Designing a minibinder against an AdoMet activation domain-containing protein from Bacteroidota

Target sequence: MCVPASLLRHDALAYLGYSDSDLDDKTQEILHTALAHIAEWSDYKQHYCYLKDLPEMPAFLQQASYKSLQGKLDTALLFAASLGLGIDQRIRTLSLNRLSEAVVVNAVANAYLEARTELFVKEILPGAVLFCPGYAGTEPGDNRYILDLLDAQKHLGIYLKESGLMLPEKSMAGIVVANYRFSCKSCIIRSKCPYLKQGKTCYGSKPALD

Starting binder: QDIEAFIFALEAIHRMMRRPKGSDKYEKFLKYLKKFLKRFKDIPDEDYKHAIKIALRMIKKLE

Predicted complex (target, then binder):
Amino acid sequence: MCVPASLLRHDALAYLGYSDSDLDDKTQEILHTALAHIAEWSDYKQHYCYLKDLPEMPAFLQQASYKSLQGKLDTALLFAASLGLGIDQRIRTLSLNRLSEAVVVNAVANAYLEARTELFVKEILPGAVLFCPGYAGTEPGDNRYILDLLDAQKHLGIYLKESGLMLPEKSMAGIVVANYRFSCKSCIIRSKCPYLKQGKTCYGSKPALD
Amino acid sequence: QDIEAFIFALEAIHRMMRRPKGSDKYEKFLKYLKKFLKRFKDIPDEDYKHAIKIALRMIKKLE
Repeated sequence: MCVPASLLRHDALAYLGYSDSDLDDKTQEILHTALAHIAEWSDYKQHYCYLKDLPEMPAFLQQASYKSLQGKLDTALLFAASLGLGIDQRIRTLSLNRLSEAVVVNAVANAYLEARTELFVKEILPGAVLFCPGYAGTEPGDNRYILDLLDAQKHLGIYLKESGLMLPEKSMAGIVVANYRFSCKSCIIRSKCPYLKQGKTCYGSKPALD
Repeated sequence: QDIEAFIFALEAIHRMMRRPKGSDKYEKFLKYLKKFLKRFKDIPDEDYKHAIKIALRMIKKLE
């Protein structure tokens, strides 16, 4: 699955807070190298299961904070993905004495994980988005339920640390939901959101703008 | 240590870029991140200065 180079560059610049017009030469050099090699530095893996295939609907999805997903769970699936430990180790090694490179590579890795996941999600469930715990008032800690139900440790090597962070660090989990309209009204970066400027959302579907 | 804490702060900034504005957790955490990054401003290493410049640009996108 190939991520378009121009899309990845655009998303990485958005994470770094740059536009093409204000990008300094040193940062551009680092970015160019990272964009060229991020696929090689990563081992993208994913795992999912349909909610309908579970013995019962997970209790955490019945909480009030998930009300916007109700009525849309019939075709929904639990999802997790990772870039593996290799990119984590590369970022850590860079951090020892090339910290600015580590910052840029970290942003590119985040953009790459999201872009690969978006392409996969659209392939397995057209018109779907990935809804991640922590968005729209949901608890980020609900990731533990998703990872446990997927047996993500066995399938992906993803562990949830006591801090609530995942290992590998470039990992994500969520619920893939078709026909979901994400409201950007309450988003903390709505006025400066790079995705909205492209007619996109951070969930990979077109926003319902006011 | 300081490097790992800095990388942790970058991941936190990334997560804040995806959070709804106006939550009590968002504003307290943004103040914490700004204060945390100021701890690195006096490091004489030019690479650290460049990295902090990038991190402050990332924070500016949240303001």

All structures and binding outcomes here are computed predictions, with no experimental measurement behind them.

Trial 1. With glutamine in place of binder Asp47, serine in place of His50 and phenylalanine in place of Leu62, predicted affinity falls far below that of the starting design. In the original third helix, Asp47 forms a salt bridge with target Lys26 and hydrogen bonds to target Leu99 and Ser100, while His50 hydrogen bonds to target Asp24, Thr27 and Ser100. Leu62 has no consistent partner. The variant cannot be placed reliably on the target. Removing the charge and shortening the neighbouring side chain plausibly dismantles a polar anchor, though no edit is tested alone. The starting design remains the running best.

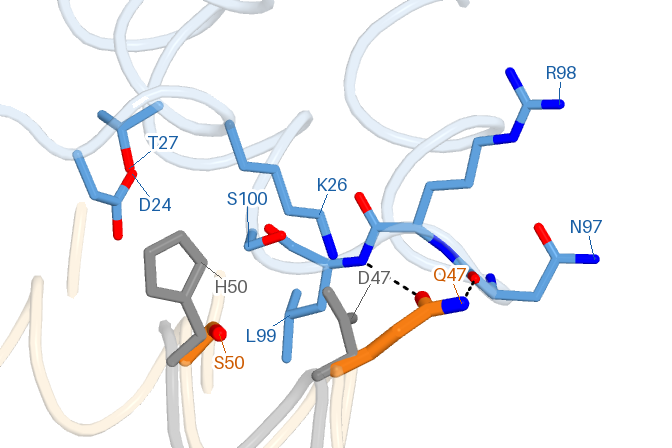
Glutamine in place of binder Asp47 and serine in place of His50 near target Asp24, Lys26, Thr27 and Ser100, with old side chains gray, new ones orange and target residues blue. Dashes in these pictures mark polar contacts in a single prediction; the text goes by what most predictions agree on, which may be fewer bonds.

Trial 2. Isoleucine in place of both Arg18 and Leu62 leaves predicted affinity about the same. In the first helix, Arg18 gives up a salt bridge with target Glu114, and its replacement makes a backbone hydrogen bond to target Tyr195. Ile62 only grazes target Pro194 and Gln198. The binder also shifts, so new contacts may offset lost ones. Neither edit is kept.

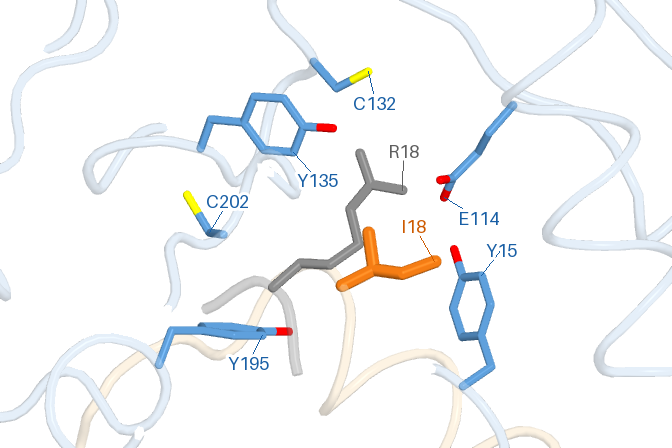
Isoleucine in place of binder Arg18, with target Tyr15, Glu114 and Tyr195.

Trial 3. Glutamine in place of Met17 and serine in place of Lys61 give a design that ranks higher. Gln17 still lies against target Tyr15, as methionine does, but its amide adds a hydrogen bond to that residue's backbone. Position 61 stays at the fringe of the interface with either side chain. The added bond is a reasonable explanation, although the edits are not separated and binder Asp47 loses its salt bridge in this model. Both edits enter the running best.

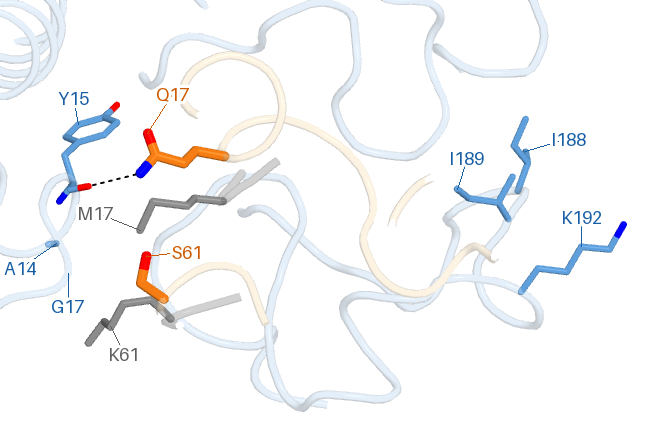
Glutamine in place of binder Met17 and serine in place of Lys61, with target Ala14, Tyr15 and Gly17.

Trial 4. Phenylalanine in place of Ile7 and methionine in place of Ala55 make predicted affinity rise. Ile7 touches target Ser95, whereas the larger ring also reaches Arg92 on the same target helix. Ala55 has no steady contact, but Met55 extends to target Val103. Binder Leu10 also picks up target Ala102 and Asn106. Fuller nonpolar packing probably outweighs the contacts lost elsewhere, and the pair is carried forward with the credit shared.

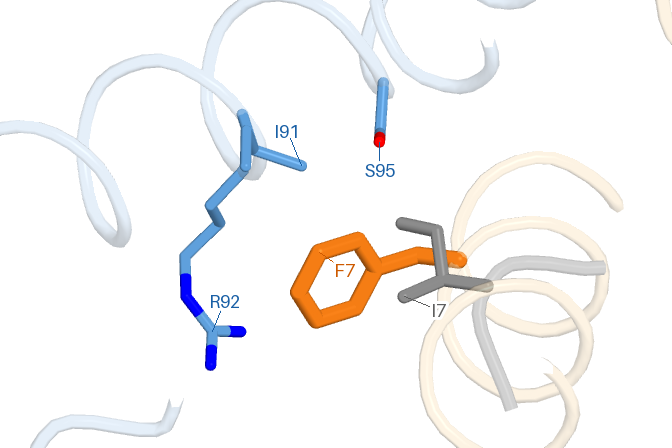
Phenylalanine in place of binder Ile7, beside target Ile91, Arg92 and Ser95.

Trial 5. Histidine in place of Glu11, aspartate in place of Gly22 and valine in place of Arg57 produce no real change in predicted affinity. His11 trades a salt bridge with target Arg92 for a hydrogen bond to target Glu169, removing a close pairing of negative charges. Val57 rests on target Gly17 and Tyr18 but lacks arginine's hydrogen bond to Gly17 and salt bridge with target Asp22. The binder's new aspartate finds no partner. Gains and losses may cancel, and the running best stands.

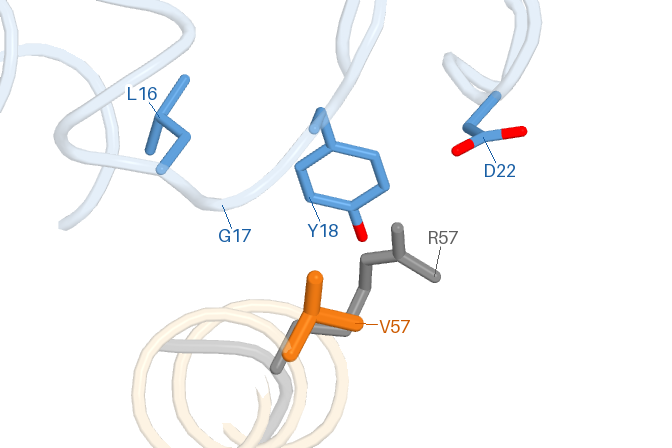
Valine in place of binder Arg57, near target Gly17, Tyr18 and Asp22.

Trial 6. With serine in place of Gln1 and aspartate in place of Glu27, the design ranks about level with the running best. Position 1 has no lasting target contact either way. The shorter Asp27 loses glutamate's hydrogen bond to target Gln198, which suggests that this bond contributes little. Both edits are dropped.

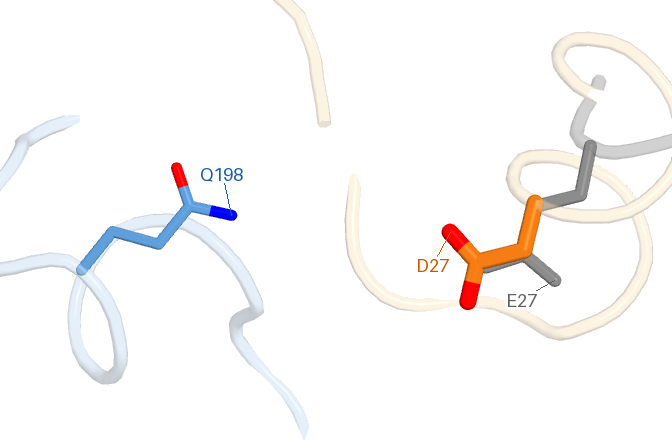
Aspartate in place of binder Glu27, with target Gln198.

Trial 7. Asparagine in place of Arg18, on its own, leaves predicted affinity essentially unchanged. Arginine here hydrogen bonds to the backbone of target Ser171, while asparagine merely brushes target Tyr15. Together with the isoleucine result, this suggests that position 18 needs neither length nor positive charge. Arg18 stays.

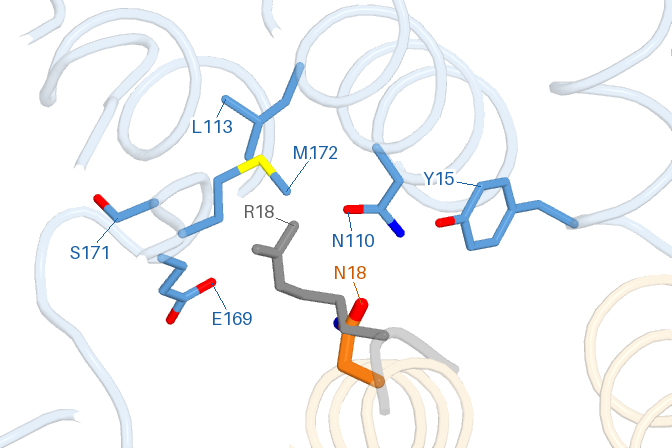
Asparagine in place of binder Arg18, with target Tyr15, Glu169 and Ser171.

Trial 8. Given glycine in place of Arg19 and leucine in place of Ile54, predicted affinity increases. Loop position 19 makes only glancing contact before and after. Leu54 keeps isoleucine's packing against target Val103 but not against target Tyr18. Nearby, binder Pro20 moves from target Tyr195 to Pro140, and binder Lys21 takes up Tyr195. Glycine may let the loop settle differently, but the contacts offer no clear explanation. Both edits join the running best.

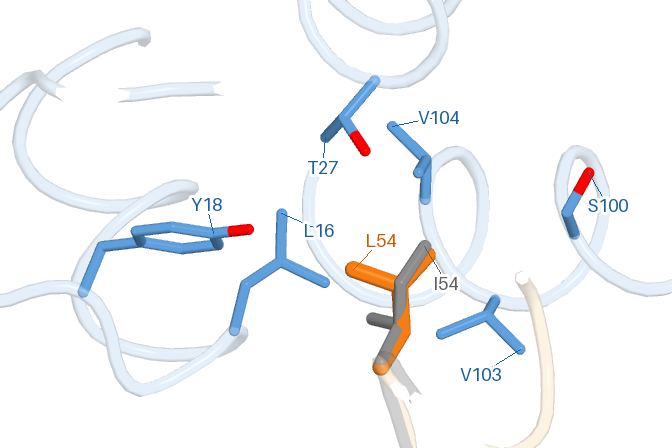
Leucine in place of binder Ile54, among target Tyr18, Ser100 and Val103.

Trial 9. With tryptophan in place of Phe7, aspartate in place of Tyr48 and methionine in place of Leu54, the design ranks lower. Trp7 keeps target Arg92 but exchanges Ser95 for Ile91. Asp48 sets a charge at the edge of nonpolar target Leu99. Met54 spreads beyond target Val103 to Tyr18, Ser100 and Val104, while binder His50 loses its packing against target Thr27. Crowding or the poorly placed charge could be responsible, and none of the edits is kept.

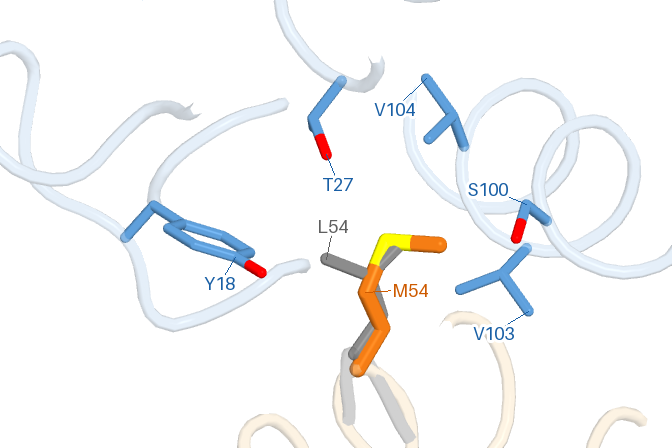
Methionine in place of binder Leu54, with target Tyr18, Thr27, Ser100, Val103 and Val104.

Trial 10. Predicted affinity is higher with asparagine in place of Ile3, leucine in place of Phe6 and leucine in place of Pro20. Asn3 and Leu6 keep their predecessors' partners, target Leu96 and Leu99 respectively. Leu20 leaves target Pro140 and sits loosely by Pro194 and Tyr195. Binder Tyr48 now lies against target Leu99, perhaps helped by the smaller side chain at position 6, but the contacts say little else about the gain. All three edits are carried forward.

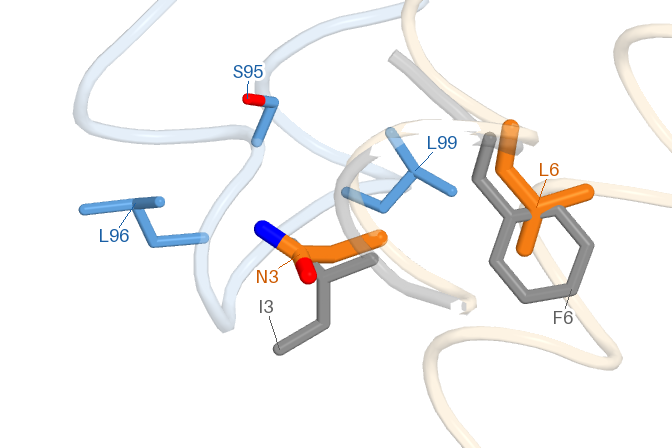
Asparagine in place of binder Ile3 and leucine in place of Phe6, beside target Ser95, Leu96 and Leu99.

Trial 11. With phenylalanine in place of His14 and tyrosine in place of Leu54, predicted affinity decreases. Phe14 touches target Asn106 but cannot make histidine's hydrogen bonds to target Asn110 and Lys170. Tyr54 covers more surface than leucine and hydrogen bonds to target Thr27, while binder His50 loses its own bond to Thr27. Binder Leu10 also loses target Ala102 and Asn106. Either ring may be disturbing its neighbours, so the running best is unchanged.

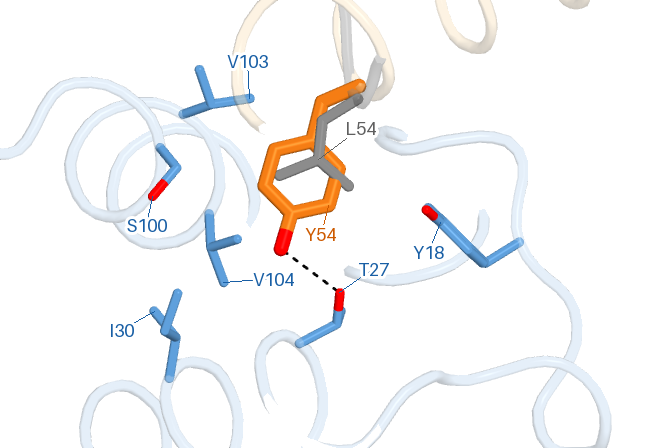
Tyrosine in place of binder Leu54, with target Tyr18, Thr27, Ser100 and Val103.

Trial 12. Aspartate in place of Phe7, as the only edit, makes predicted affinity fall steeply. The phenyl ring lies across target Ile91, Arg92 and Ser95. Aspartate forms a salt bridge with Arg92 and a hydrogen bond to Ser95, but no longer covers Ile91, and binder Asn3 loses target Leu96. The new polar bonds apparently cannot repay the lost nonpolar packing and the cost of stripping water from a charge. Phe7 is retained.

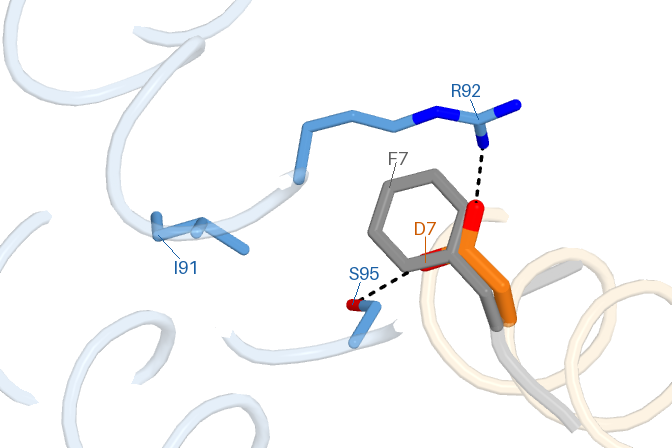
Aspartate in place of binder Phe7, beside target Ile91, Arg92 and Ser95.

Trial 13. With glycine in place of Leu10 and glutamate in place of Asp24, the design ranks far lower. Leu10 sits against target Ala102, Val103 and Asn106, and glycine reaches none of them. Binder position 24 has no regular target contact with either acid. The likelier cause is therefore Gly10, which removes nonpolar packing and tends to destabilize helices, though it is not tested separately. Both edits are discarded.

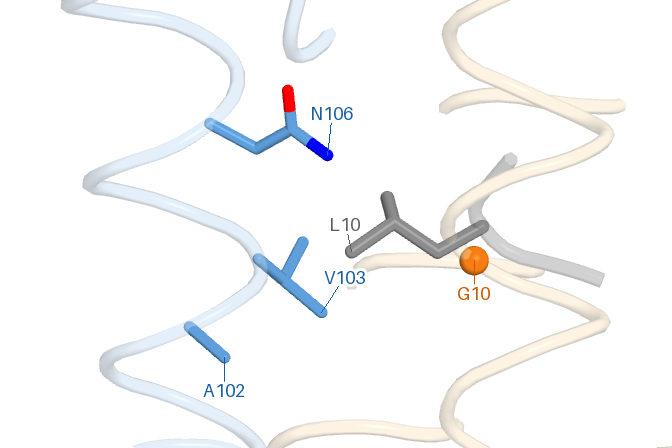
Glycine in place of binder Leu10, opposite target Ala102, Val103 and Asn106.

Trial 14. Histidine in place of Arg18, valine in place of Leu54 and leucine in place of Glu63 hold predicted affinity roughly steady. His18 exchanges the bond to target Ser171 for one to Asn110 and touches target Tyr15. Val54 meets target Tyr18 and Val103, just as leucine does in the running best, so a compact branched side chain seems sufficient. Leu63 adds a backbone hydrogen bond to target Gln198. None is adopted.

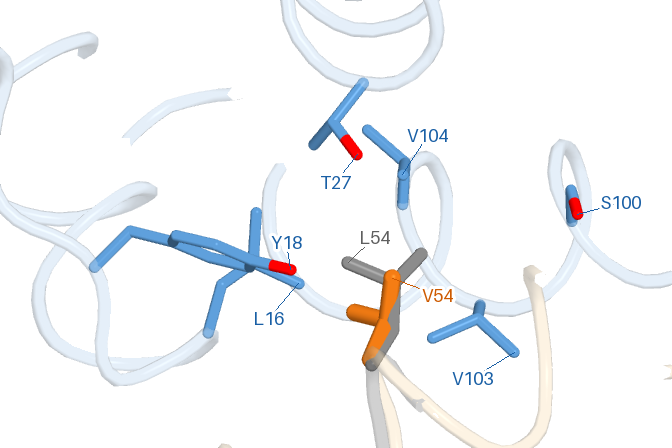
Valine in place of binder Leu54, with target Tyr18 and Val103.

Trial 15. Threonine in place of His14, with nothing else altered, makes predicted affinity rise. Histidine's hydrogen bonds to target Asn110 and Lys170 give way to one from threonine to target Asn106. A small polar side chain may fit this spot more easily than a ring, consistent with the lower rank of the Phe14 variant. Thr14 becomes part of the running best.

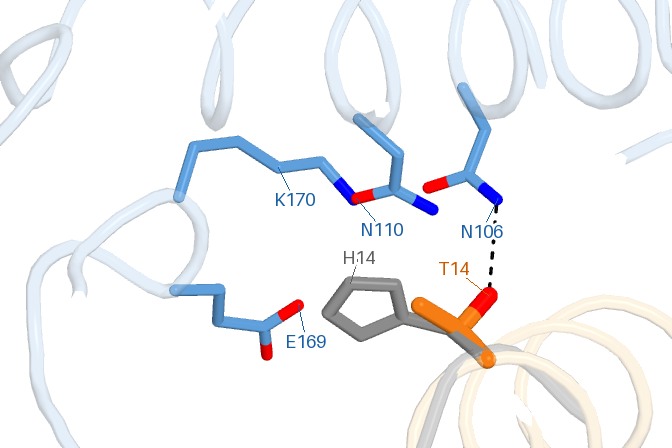
Threonine in place of binder His14, among target Asn106, Asn110 and Lys170.

Trial 16. Aspartate in place of Glu11 makes no appreciable difference to predicted affinity. Both acids sit near target Glu169, so shortening the side chain leaves the like charges close together. Glu11 stays.

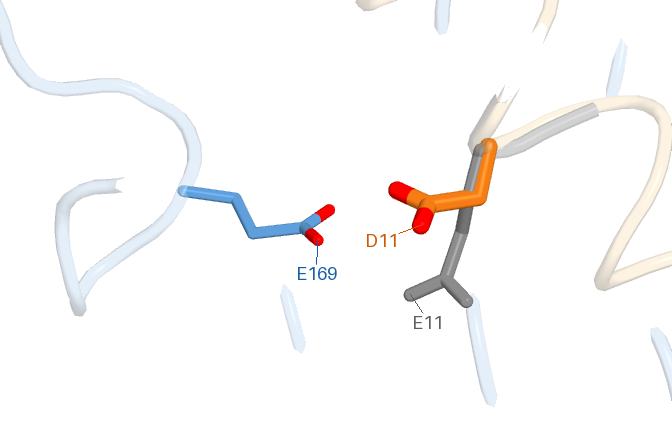
Aspartate in place of binder Glu11, near target Glu169.

The overall best is the design from trial 15, which also carries the edits from trials 3, 4, 8 and 10. It has a confidently modelled interface and far higher predicted affinity than the start.

Final binder: QDNEALFFALEAITRMQRGLKGSDKYEKFLKYLKKFLKRFKDIPDEDYKHAIKLMLRMIKSLE

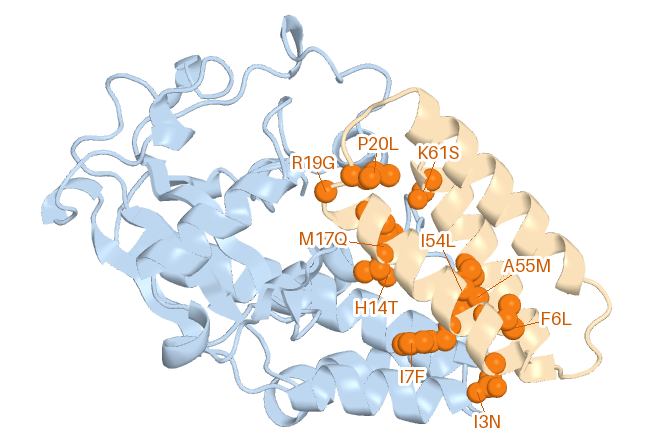
The final complex, with the target pale blue, the binder pale orange and side chains that differ from the start as orange spheres.

For this target, the predictions favor nonpolar packing from the binder's first and third helices, supported by well-placed polar groups. Phe7 covers target Ile91, Arg92 and Ser95, while Leu10, Leu54 and Met55 gather around target Val103, and Leu6 and Tyr48 meet target Leu99. The favored polar groups are Thr14 facing target Asn106, probably Gln17 at the backbone of target Tyr15, and Asp47 with His50 against target Asp24, Lys26, Thr27 and Ser100. Binder positions 11 and 18 appear tolerant.

The clearest thing the predictions disfavor is aspartate at binder position 7, even though it makes a salt bridge. On evidence from combined edits, they also argue against glycine at 10, phenylalanine at 14, long or aromatic side chains at 54, and replacing Asp47 and His50 together.